# Reading an antibody interface with a bacterial dehydrogenase-like protein

The target is a short chain dehydrogenase-like proteobacteria domain-containing protein from Erythrobacteraceae, and the sequence here may cover just one domain. The site combines a strand near the N-terminus, the loop that follows it, and a nearby helical surface.

Target sequence: MGEARHVDWECQRDLPQGALNAHTFFVSQMLPIVREAIEDAACLSLTVALPPAGSDHDGWRKSLAGDLARTYAPKRVNIAGGEPGAALDRVLDYLKDAPGVTGHYVQAHD

The binder is an antibody Fv, starting from these chains: VH: EVQLVQSGAEVKKPGASVKVSCKASGFSFTSGLFHWVRQRPGQGLEWIGWINVENGKTMFDPKFQGKARITVDASISTAYLELSRLRSDDTAVYYCSRLLSRYWGQGTLVTVSS VL: AVVMTQTPLSLPVTLGQPASISCKSSQSPLQINYNQLVNWFQQRPGQSPKRLIYLTKNLTSGVPDRFSGSGSGTDFTLKISRVEAEDLGVYYCWQLLDLPATFGQGTKLEIK

The two are predicted to dock like this:
């Protein structure tokens, strides 16, 4: 029987420009779907992968990661940022198998 | 055990309304999305819309906007789909689903005929 | 709305052989970085749909591991490594990243 233990939720569509607009859009349109994935009893860990963004987005991304991790403990919830590719894959692989790593926003860099 | 149990089959005349219920058990009813999906005879699945249990906000496929209404009663862990101005091509099985559609109700047949 | 196109619409198979179903999503030409997320469902005659795969590649608990999902961008695949009699029915792909959520037309899996 198959069972998913870690879920990568990849948001690879463009978000609205500006930190407030991107935050508002994500919370209203995507977060309910992300939360349903976390709430599945088979999910023990989830990482949300977001498109790259400037440092003005760090605040909302870090806060959301923390809020999700606290809400769904003992499940691990993290947010990764970056373009699809090897650097992001390394971050996703790290977060997938990192016991105790939760509530972080980790950016992929080349 | 997670279950979604829907109300029984309905027979309606054109122009009438119908309200289908979907009662959830075996999980928390405080958050998440209830989806409604229809399947007309011999056809595929069509998404109607959803309701966010936490805040009551809804989203619909445009072809159901103004025709369908989705509500919840959290006190009895139940979601509802109401369809108005029924036509014969509204004859279908109507399903509810939860948790990224992992769980589905048994379906409710609504038959619209004169 | 995003259109999900399944191929084939009818898939005759021999028991014990592999099967593969394709699902392609439409895409606006103005969106450059677009990856869809797809759930796969099985519906046996007279039954409710059953989720097999969610978020493209995650197997639903209790579903046999002969089912797998893959893909990225706009191209997605459901594979059955060895078809068994219980696998007969209609298969649907579904996306919910770009509302309104939309299903593919369905692929009927049937024995030759």
């Amino acid at each position: 029987m198959g069972e998913a233990r870690h879920v990568d939720w990849e948001c690879q569509r463009d978000l609205p420009q500006g930190a407030l607009n991107a935050h508002t859009f994500f919370v209203s349109q995507m977060l309910p779907i992300v939360r349903e994935a976390i709430e599945d009893a088979a999910c023990l860990s989830l990482t949300v992968a977001l498109p790259p963004a400037g440092s003005d987005h760090d605040g909302w991304r870090k806060s959301l990661a923390g809020d999700l991790a606290r809400t769904y403990a003992p499940k691990r919830v993290n947010i990764a940022g970056g373009e699809p590719g090897a650097a992001l894959d390394r971050v996703l692989d790290y977060l997938k198998d990192a016991p105790g790593v939760t509530g972080h926003y980790v950016q992929a860099h080349d | 055990e997670v279950q979604l149990v829907q109300s029984g089959a309905e027979v309606k005349k054109p122009g009438a309304s119908v309200k289908v219920s979907c009662k959830a058990s075996g999980f928390s009813f405080t958050s998440g999305l209830f989806h409604w999906v229809r399947q007309r005879p011999g056809q595929g699945l069509e998404w109607i819309g959803w309701i966010n249990v936490e805040n009551g906000k809804t989203m619909f496929d445009p072809k159901f906007q103004g025709k369908a209404r989705i509500t919840v009663d959290a006190s009895i862990s139940t979601a509802y789909l109401e369809l108005s101005r029924l036509r014969s091509d509204d004859t279908a099985v109507y399903y509810c689903s939860r948790l990224l559609s992992r769980y589905w109700g048994q379906g409710t047949l609504v038959t619209v005929s004169s | 709305a995003v259109v999900m196109t399944q191929t084939p619409l009818s898939l005759p198979v021999t028991l014990g052989q592999p099967a593969s179903i394709s699902c392609k999503s439409s895409q606006s030409p103005l969106q450059i970085n677009y990856n869809q997320l797809v759930n796969w469902f099985q519906q046996r005659p007279g039954q409710s749909p059953k989720r097999l795969i969610y978020l493209t590649k995650n197997l639903t608990s209790g579903v046999p591991d002969r089912f797998s999902g893959s893909g990225s961008g706009t191209d997605f695949t459901l594979k059955i490594s060895r078809v068994e009699a219980e696998d007969l029915g209609v298969y649907y792909c579904w996306q919910l990243l770009d509302l309104p959520a939309t299903f593919g037309q369905g692929t009927k899996l049937e024995i030759k």

Binder residues carry the prefix H: for heavy or L: for light, and unprefixed residues belong to the target. Numbering runs sequentially along each chain, without an antibody numbering scheme. Every structure and outcome here is computed, and none is measured.

In the starting model, the heavy chain mostly faces the helical stretch from Pro32 to Glu39, while the light chain reaches Val7 and Trp9 on the strand and Gln12 and Arg13 in the loop. Each mutant is built on the best design so far, called the working design, and compared with it.

## The first loop of each chain

The first mutant is L:N33K, in CDR-L1, where L:Asn33 only grazes Gln12, Arg13 and Asp14. On this prediction, the substitution would make binding about the same, so it is set aside. The lysine forms a salt bridge with Glu83, and L:Leu97 picks up Met30. An exposed charge pair competes with water, which may be why it adds so little.

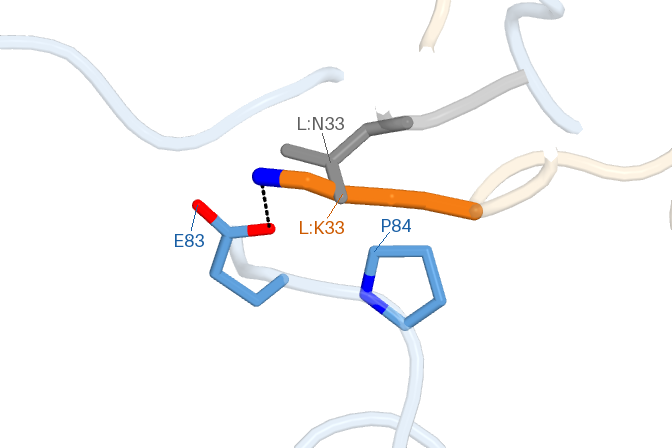
L:N33K near Glu83 and Pro84, with the old side chain in gray, the new one in orange and target residues in blue. Dashes in these pictures mark polar contacts in a single prediction; only those that persist from model to model count as bonds in the text.

H:S31I and H:L33H come together in CDR-H1. H:Ser31 hydrogen-bonds to Glu39, while H:Leu33 rests against Pro32 and Glu36 and makes a backbone hydrogen bond to the latter. Computed scoring places the pair above the working design, and both are carried forward.

H:Ile31 now lies against Arg35 and Glu39, whose long side chains offer nonpolar stems. H:His33 keeps the backbone bond and adds a side-chain hydrogen bond to Glu36, a sensible pairing for an acid. Elsewhere, L:Leu97 gains Arg13 and Met30, and L:Leu59 leaves Gly2. Either substitution, or both, could be responsible.

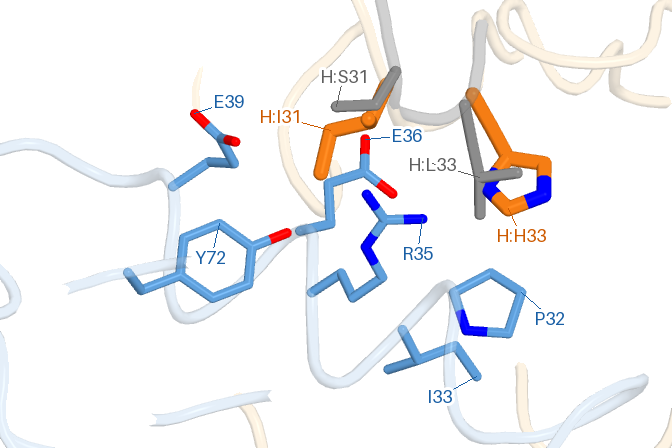
H:S31I and H:L33H beside Pro32, Arg35, Glu36 and Glu39.

## The light chain around Trp9 and Gln12

L:N35T in CDR-L1 is paired with L:K57N in CDR-L2. L:Asn35 touches Gln12 and hydrogen-bonds to it, while L:Lys57 lies against Asp8 and forms salt bridges with Asp8 and Glu10. Per the model, binding moves sharply downward, and the pair is dropped. No reliable pose emerges, so there are no new contacts to read. Removing a positive charge from beside two acids is a plausible cause, though the threonine may also contribute.

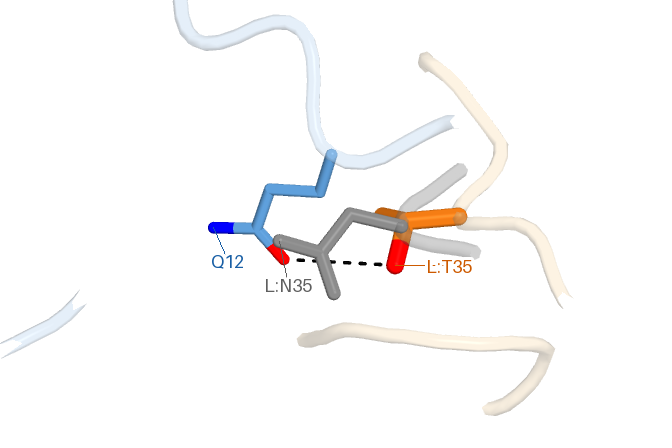
L:N35T beside Gln12.

The next mutant combines L:N35I with L:L37I. L:Asn35 again starts at Gln12, and L:Leu37 sits against Trp9. Were the binder to take on both, the predicted result would be an improvement in binding, so they join the working design.

L:Ile35 meets different partners from the asparagine: Cys11, Phe25 and Met30. L:Ile37 keeps Trp9 and adds Ile33. Covering these nonpolar groups probably outweighs the losses, which include the H:His33 side-chain bond to Glu36 and the L:Leu97 contacts with Arg13 and Met30. The credit belongs to the pair, since neither is tested alone.

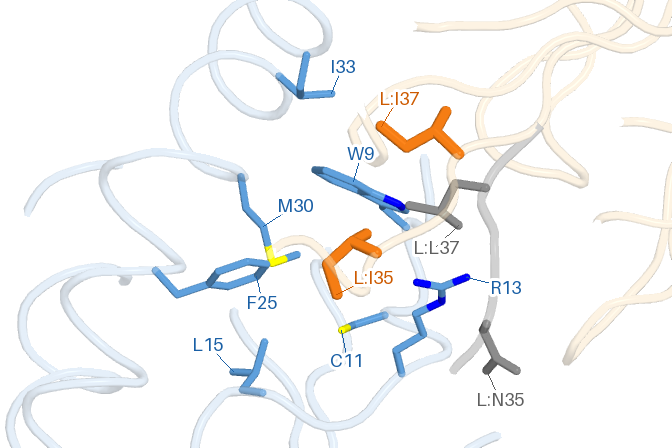
L:N35I and L:L37I among Trp9, Cys11, Phe25, Met30 and Ile33.

L:T56L changes a CDR-L2 threonine that has no consistent contact with the target. It leaves the binder's predicted hold much as it was, and is not kept. The leucine only brushes Gln12, while L:Tyr34 stops packing against Arg13. A greasier side chain seems to bring little when it has no matching surface to cover.

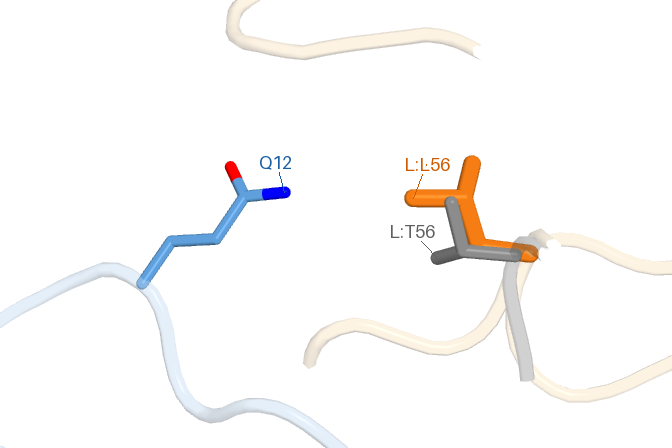
L:T56L near Gln12.

L:I37R replaces the isoleucine that touches Trp9 and Ile33. From the prediction, it seems that this mutant binds far less strongly than the working design, and L:Ile37 stays. The model cannot place the complex with confidence. Arginine is long and charged, and probably fits poorly against a hydrophobic surface that accepts both leucine and isoleucine.

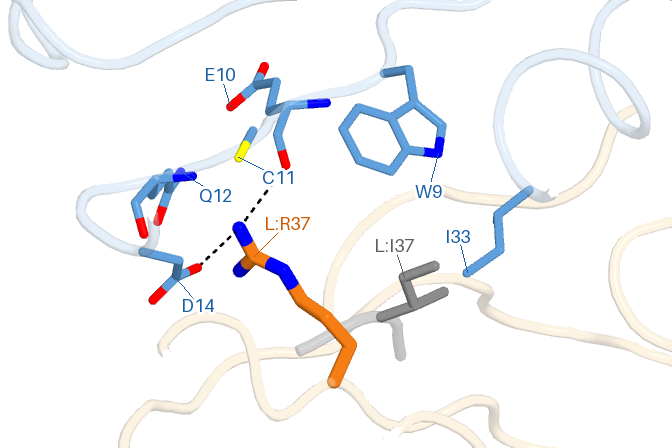
L:I37R with Trp9, Ile33 and neighboring target residues.

## Along the helix and the strand

H:G32P in CDR-H1 arrives with L:T60I in CDR-L2. Both old residues make only glancing contact, H:Gly32 with Glu36 and L:Thr60 with Arg5. On this prediction, the pair would make binding much weaker, and it is discarded. There is no trustworthy pose, and such faint contacts do not explain the drop. Proline restricts the backbone far more than glycine and might distort the loop, but its effect cannot be separated from the isoleucine's.

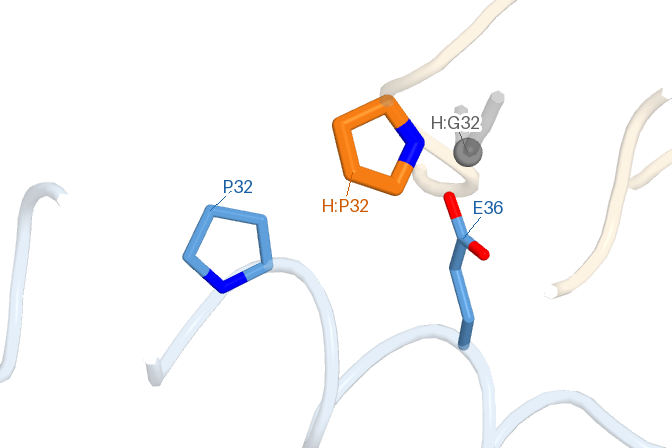
H:G32P near Pro32 and Glu36.

Another double mutant combines L:Y34P and L:L55A. L:Tyr34 lies against Arg13 and makes a backbone hydrogen bond to it, while L:Leu55 presses on Trp9. Computed scoring puts this mutant far below the working design, so neither substitution is retained. With no dependable structure, two explanations remain open: proline could reshape CDR-L1 beside Arg13, and alanine could leave Trp9 poorly covered.

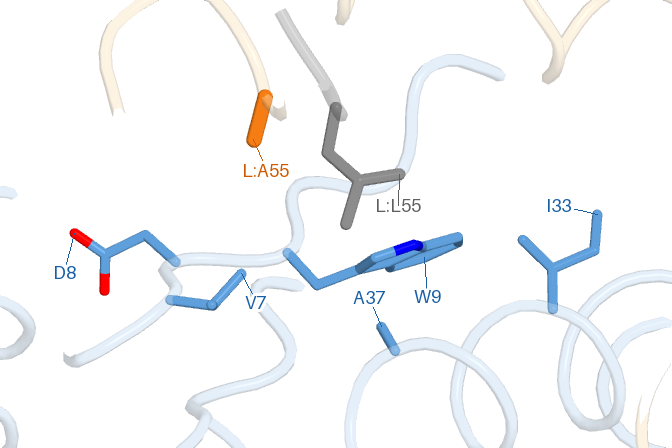
L:L55A near Val7, Asp8 and Trp9.

L:Y54R alters a framework residue just before CDR-L2, whose tyrosine sits against Val7. Per the model, binding falls steeply, and the tyrosine stays. The complex has no convincing pose. Because the substitution comes alone, the loss can be assigned to this position, where a broad aromatic ring probably suits the nonpolar valine better than a flexible, charged chain does.

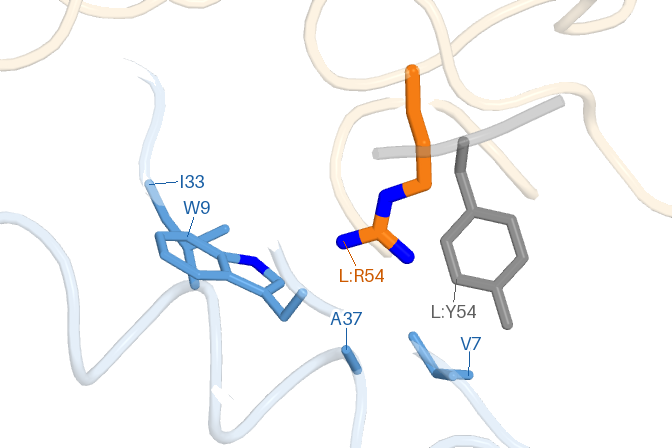
L:Y54R with Val7, Trp9, Ile33 and Ala37.

H:L99A shortens a CDR-H3 leucine that by now only skims Glu36. Were the binder to take it on, the expected result would be little or no change in binding, and the working design is unchanged. Alanine skims Glu36 just as lightly, suggesting that the leucine's extra bulk does little at the interface.

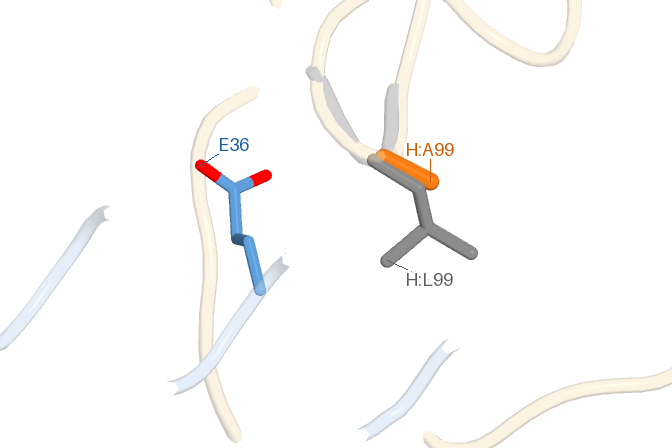
H:L99A beside Glu36.

L:L55R and L:S61R put two arginines into CDR-L2. They replace L:Leu55, which contacts Trp9, and L:Ser61, which hydrogen-bonds to the backbone of Glu3. The pair leaves the modelled hold much looser and is not adopted. No pose is reliable enough to interpret. Both mutants that replace L:Leu55 do badly, which fits a need for a sizeable nonpolar group at Trp9, although each carries a second substitution.

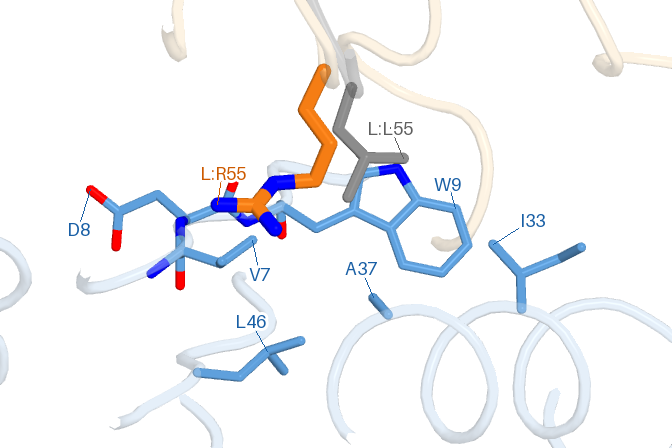
L:L55R with Val7, Asp8, Trp9 and Ile33.

L:N58H changes a CDR-L2 asparagine that touches Val7 and hydrogen-bonds to the backbone of Asp8. It seems from the model that this mutant binds far less strongly than the working design, so L:Asn58 remains.

The histidine keeps both interactions and also packs against Asp8. H:Leu100 gains a backbone hydrogen bond to Glu36 and L:Leu59 regains Gly2, while L:Ile35 loses Phe25. These contacts do not readily explain so large a drop. The bigger ring may shift the fit along the strand at the expense of packing elsewhere.

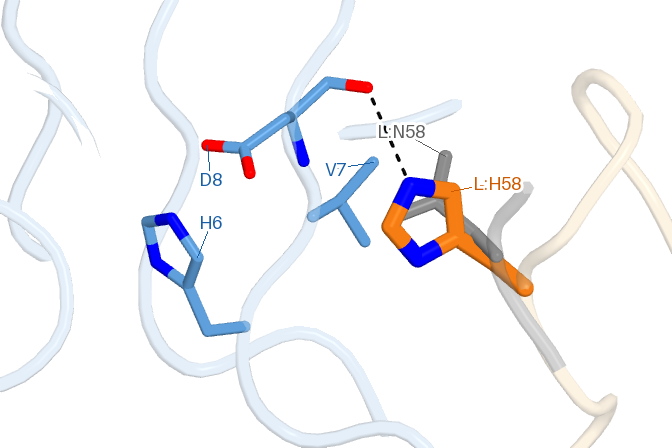
L:N58H beside His6, Val7 and Asp8.

## CDR-L3 and the strand's edge

L:P100R replaces a CDR-L3 proline that has no lasting contact with the target. On this prediction, the substitution would make binding stronger, and it enters the working design.

The arginine has no lasting contact either. The differences appear in CDR-L1, where L:Pro29 and L:Ile32 gain backbone hydrogen bonds to Arg13, and L:Ile35 packs against that residue as L:Tyr34 stops doing so. The benefit is probably indirect, perhaps because replacing the proline lets the neighboring loops settle differently around Arg13.

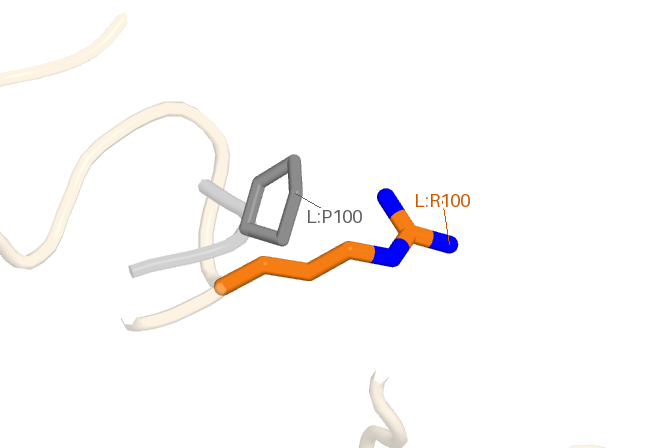
L:P100R, with no target residue close enough to be drawn.

L:Y54R returns, this time with L:L59I. L:Tyr54 still sits on Val7, and L:Leu59 has no regular partner on the target. Computed scoring places the pair well below the working design, and it is left behind. The pose is again uncertain. L:Y54R alone already produces a large predicted loss, so this says little about the isoleucine beyond its failure to compensate.

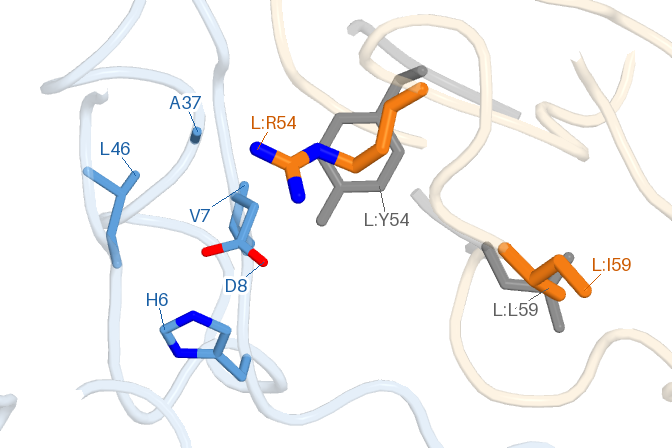
L:Y54R and L:L59I near His6, Val7 and Asp8.

L:L99D puts an acid in place of a CDR-L3 leucine that just reaches Gln29. Per the model, binding moves neither clearly up nor down, and the leucine is kept. The aspartate finds no steady partner, and L:Pro29 loses its backbone bond to Arg13. This position probably lies far enough toward solvent to tolerate a charge.

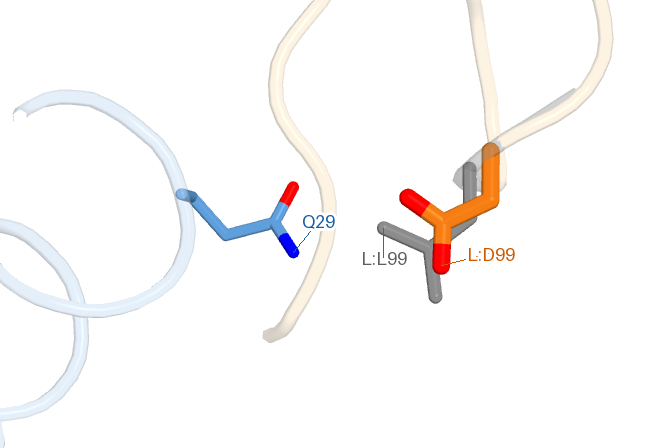
L:L99D near Gln29.

H:Y103G comes with L:N58F. H:Tyr103 in CDR-H3 makes slight contact with Asp40, while L:Asn58 touches Val7 and bonds to the Asp8 backbone. Were the binder to take on both, the predicted result would be a large loss of binding, so both are passed over.

The model offers no firm pose. Phenylalanine cannot make a side-chain hydrogen bond and, like the histidine tried earlier, may be too bulky here. The glycine could also loosen CDR-H3.

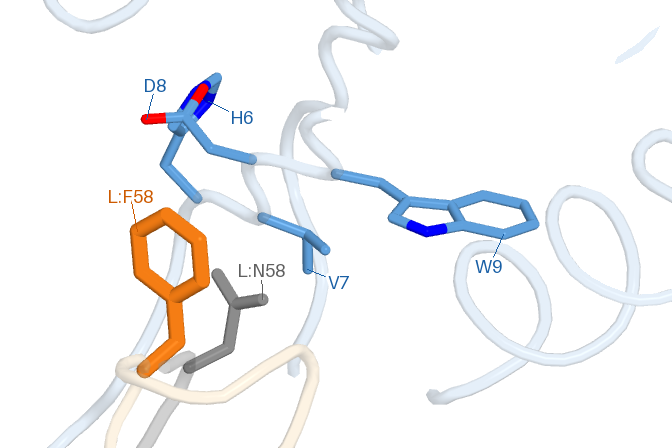
L:N58F beside His6, Val7, Asp8 and Trp9.

## The surface around Phe25 and Met30

L:I35K is combined with L:T60S. L:Ile35 now contacts Trp9, Arg13, Phe25, Gln29 and Met30, whereas L:Thr60 has no steady contact. The pair leaves the predicted hold far looser, and is not carried forward.

L:Lys35 still reaches Phe25, Gln29 and Met30 but loses Trp9 and Arg13, and L:Ser60 remains away from the target. L:Tyr34 gains Cys11 and loses its backbone bond to Arg13. The lysine is the likelier cause, since it brings a positive charge to a largely nonpolar patch next to an arginine, though it is not tested alone.

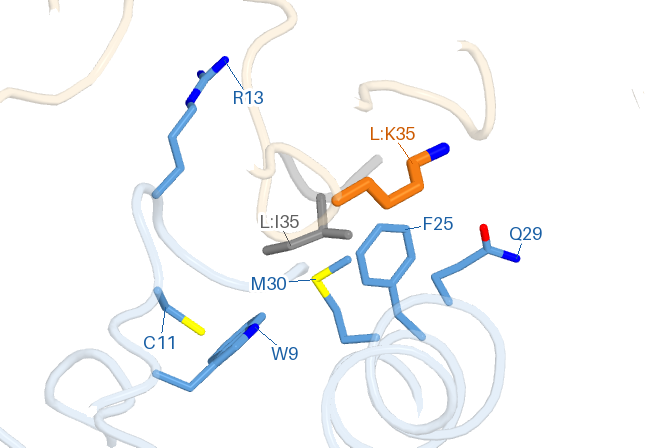
L:I35K among Trp9, Arg13, Phe25, Gln29 and Met30.

H:G32H is paired with L:I35D. H:Gly32 only grazes Glu36, and L:Ile35 occupies the same patch between Trp9 and Met30. It seems, computationally, that this mutant binds much less strongly than the working design, which stays as it is. No credible pose is found. Burying aspartate against Phe25 and Met30 should be costly, and histidine may crowd the space left by glycine, so either could be responsible.

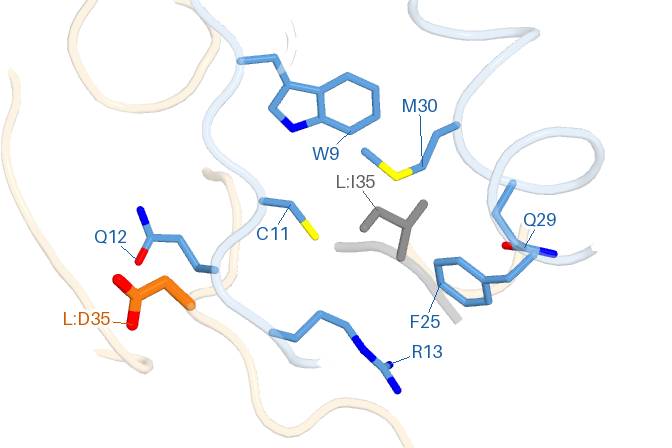
L:I35D with Trp9, Arg13, Phe25 and Met30.

## What this target asks of a binder

The best design overall carries H:S31I, H:L33H, L:N35I, L:L37I and L:P100R. It is predicted to bind far better than the starting design, with a confidently modelled interface.

Final sequences: VH: EVQLVQSGAEVKKPGASVKVSCKASGFSFTIGHFHWVRQRPGQGLEWIGWINVENGKTMFDPKFQGKARITVDASISTAYLELSRLRSDDTAVYYCSRLLSRYWGQGTLVTVSS VL: AVVMTQTPLSLPVTLGQPASISCKSSQSPLQINYIQIVNWFQQRPGQSPKRLIYLTKNLTSGVPDRFSGSGSGTDFTLKISRVEAEDLGVYYCWQLLDLRATFGQGTKLEIK

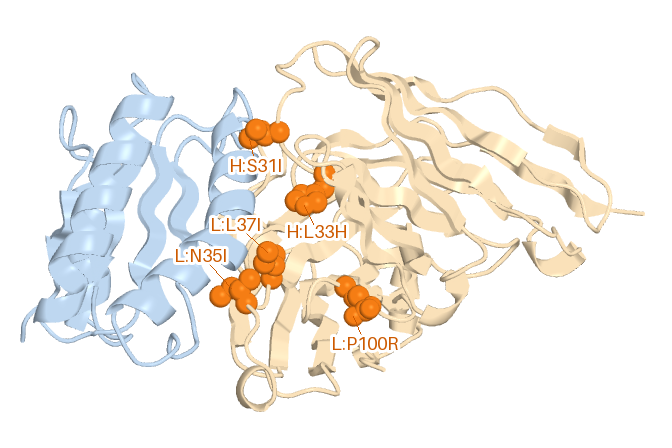
The whole final complex, with the target in pale blue, the binder in pale orange and the side chains that differ from the start as orange spheres.

The predictions favor nonpolar cover for Val7, Trp9, Phe25, Met30 and Ile33. Aliphatic side chains supply it at L:Ile35, L:Ile37 and L:Leu55, joined by the aromatic L:Tyr54 and by H:Leu100 on the helix. H:Ile31 extends the packing across Arg35 and Glu39.

Around that core, the favored design gives polar groups specific partners. H:His33 hydrogen-bonds to Glu36, the compact L:Asn58 bonds to the Asp8 backbone, and salt bridges join L:Lys57 to Glu10, H:Glu54 to Arg35 and H:Arg102 to Asp40. CDR-L1 holds Arg13 largely through its backbone, an arrangement apparently helped from a distance by L:P100R.

The clearest things to avoid are arginine in place of L:Ile37 or L:Tyr54 and histidine in place of L:Asn58. Evidence from paired substitutions also cautions against a charge at L:Ile35, replacing L:Leu55, L:Lys57 or H:Gly32, and proline at L:Tyr34. The substitutions tried at L:Asn33, L:Thr56, L:Leu99 and H:Leu99 make little difference. The predictions thus favor keeping the center of the interface hydrophobic and placing charges at its rim.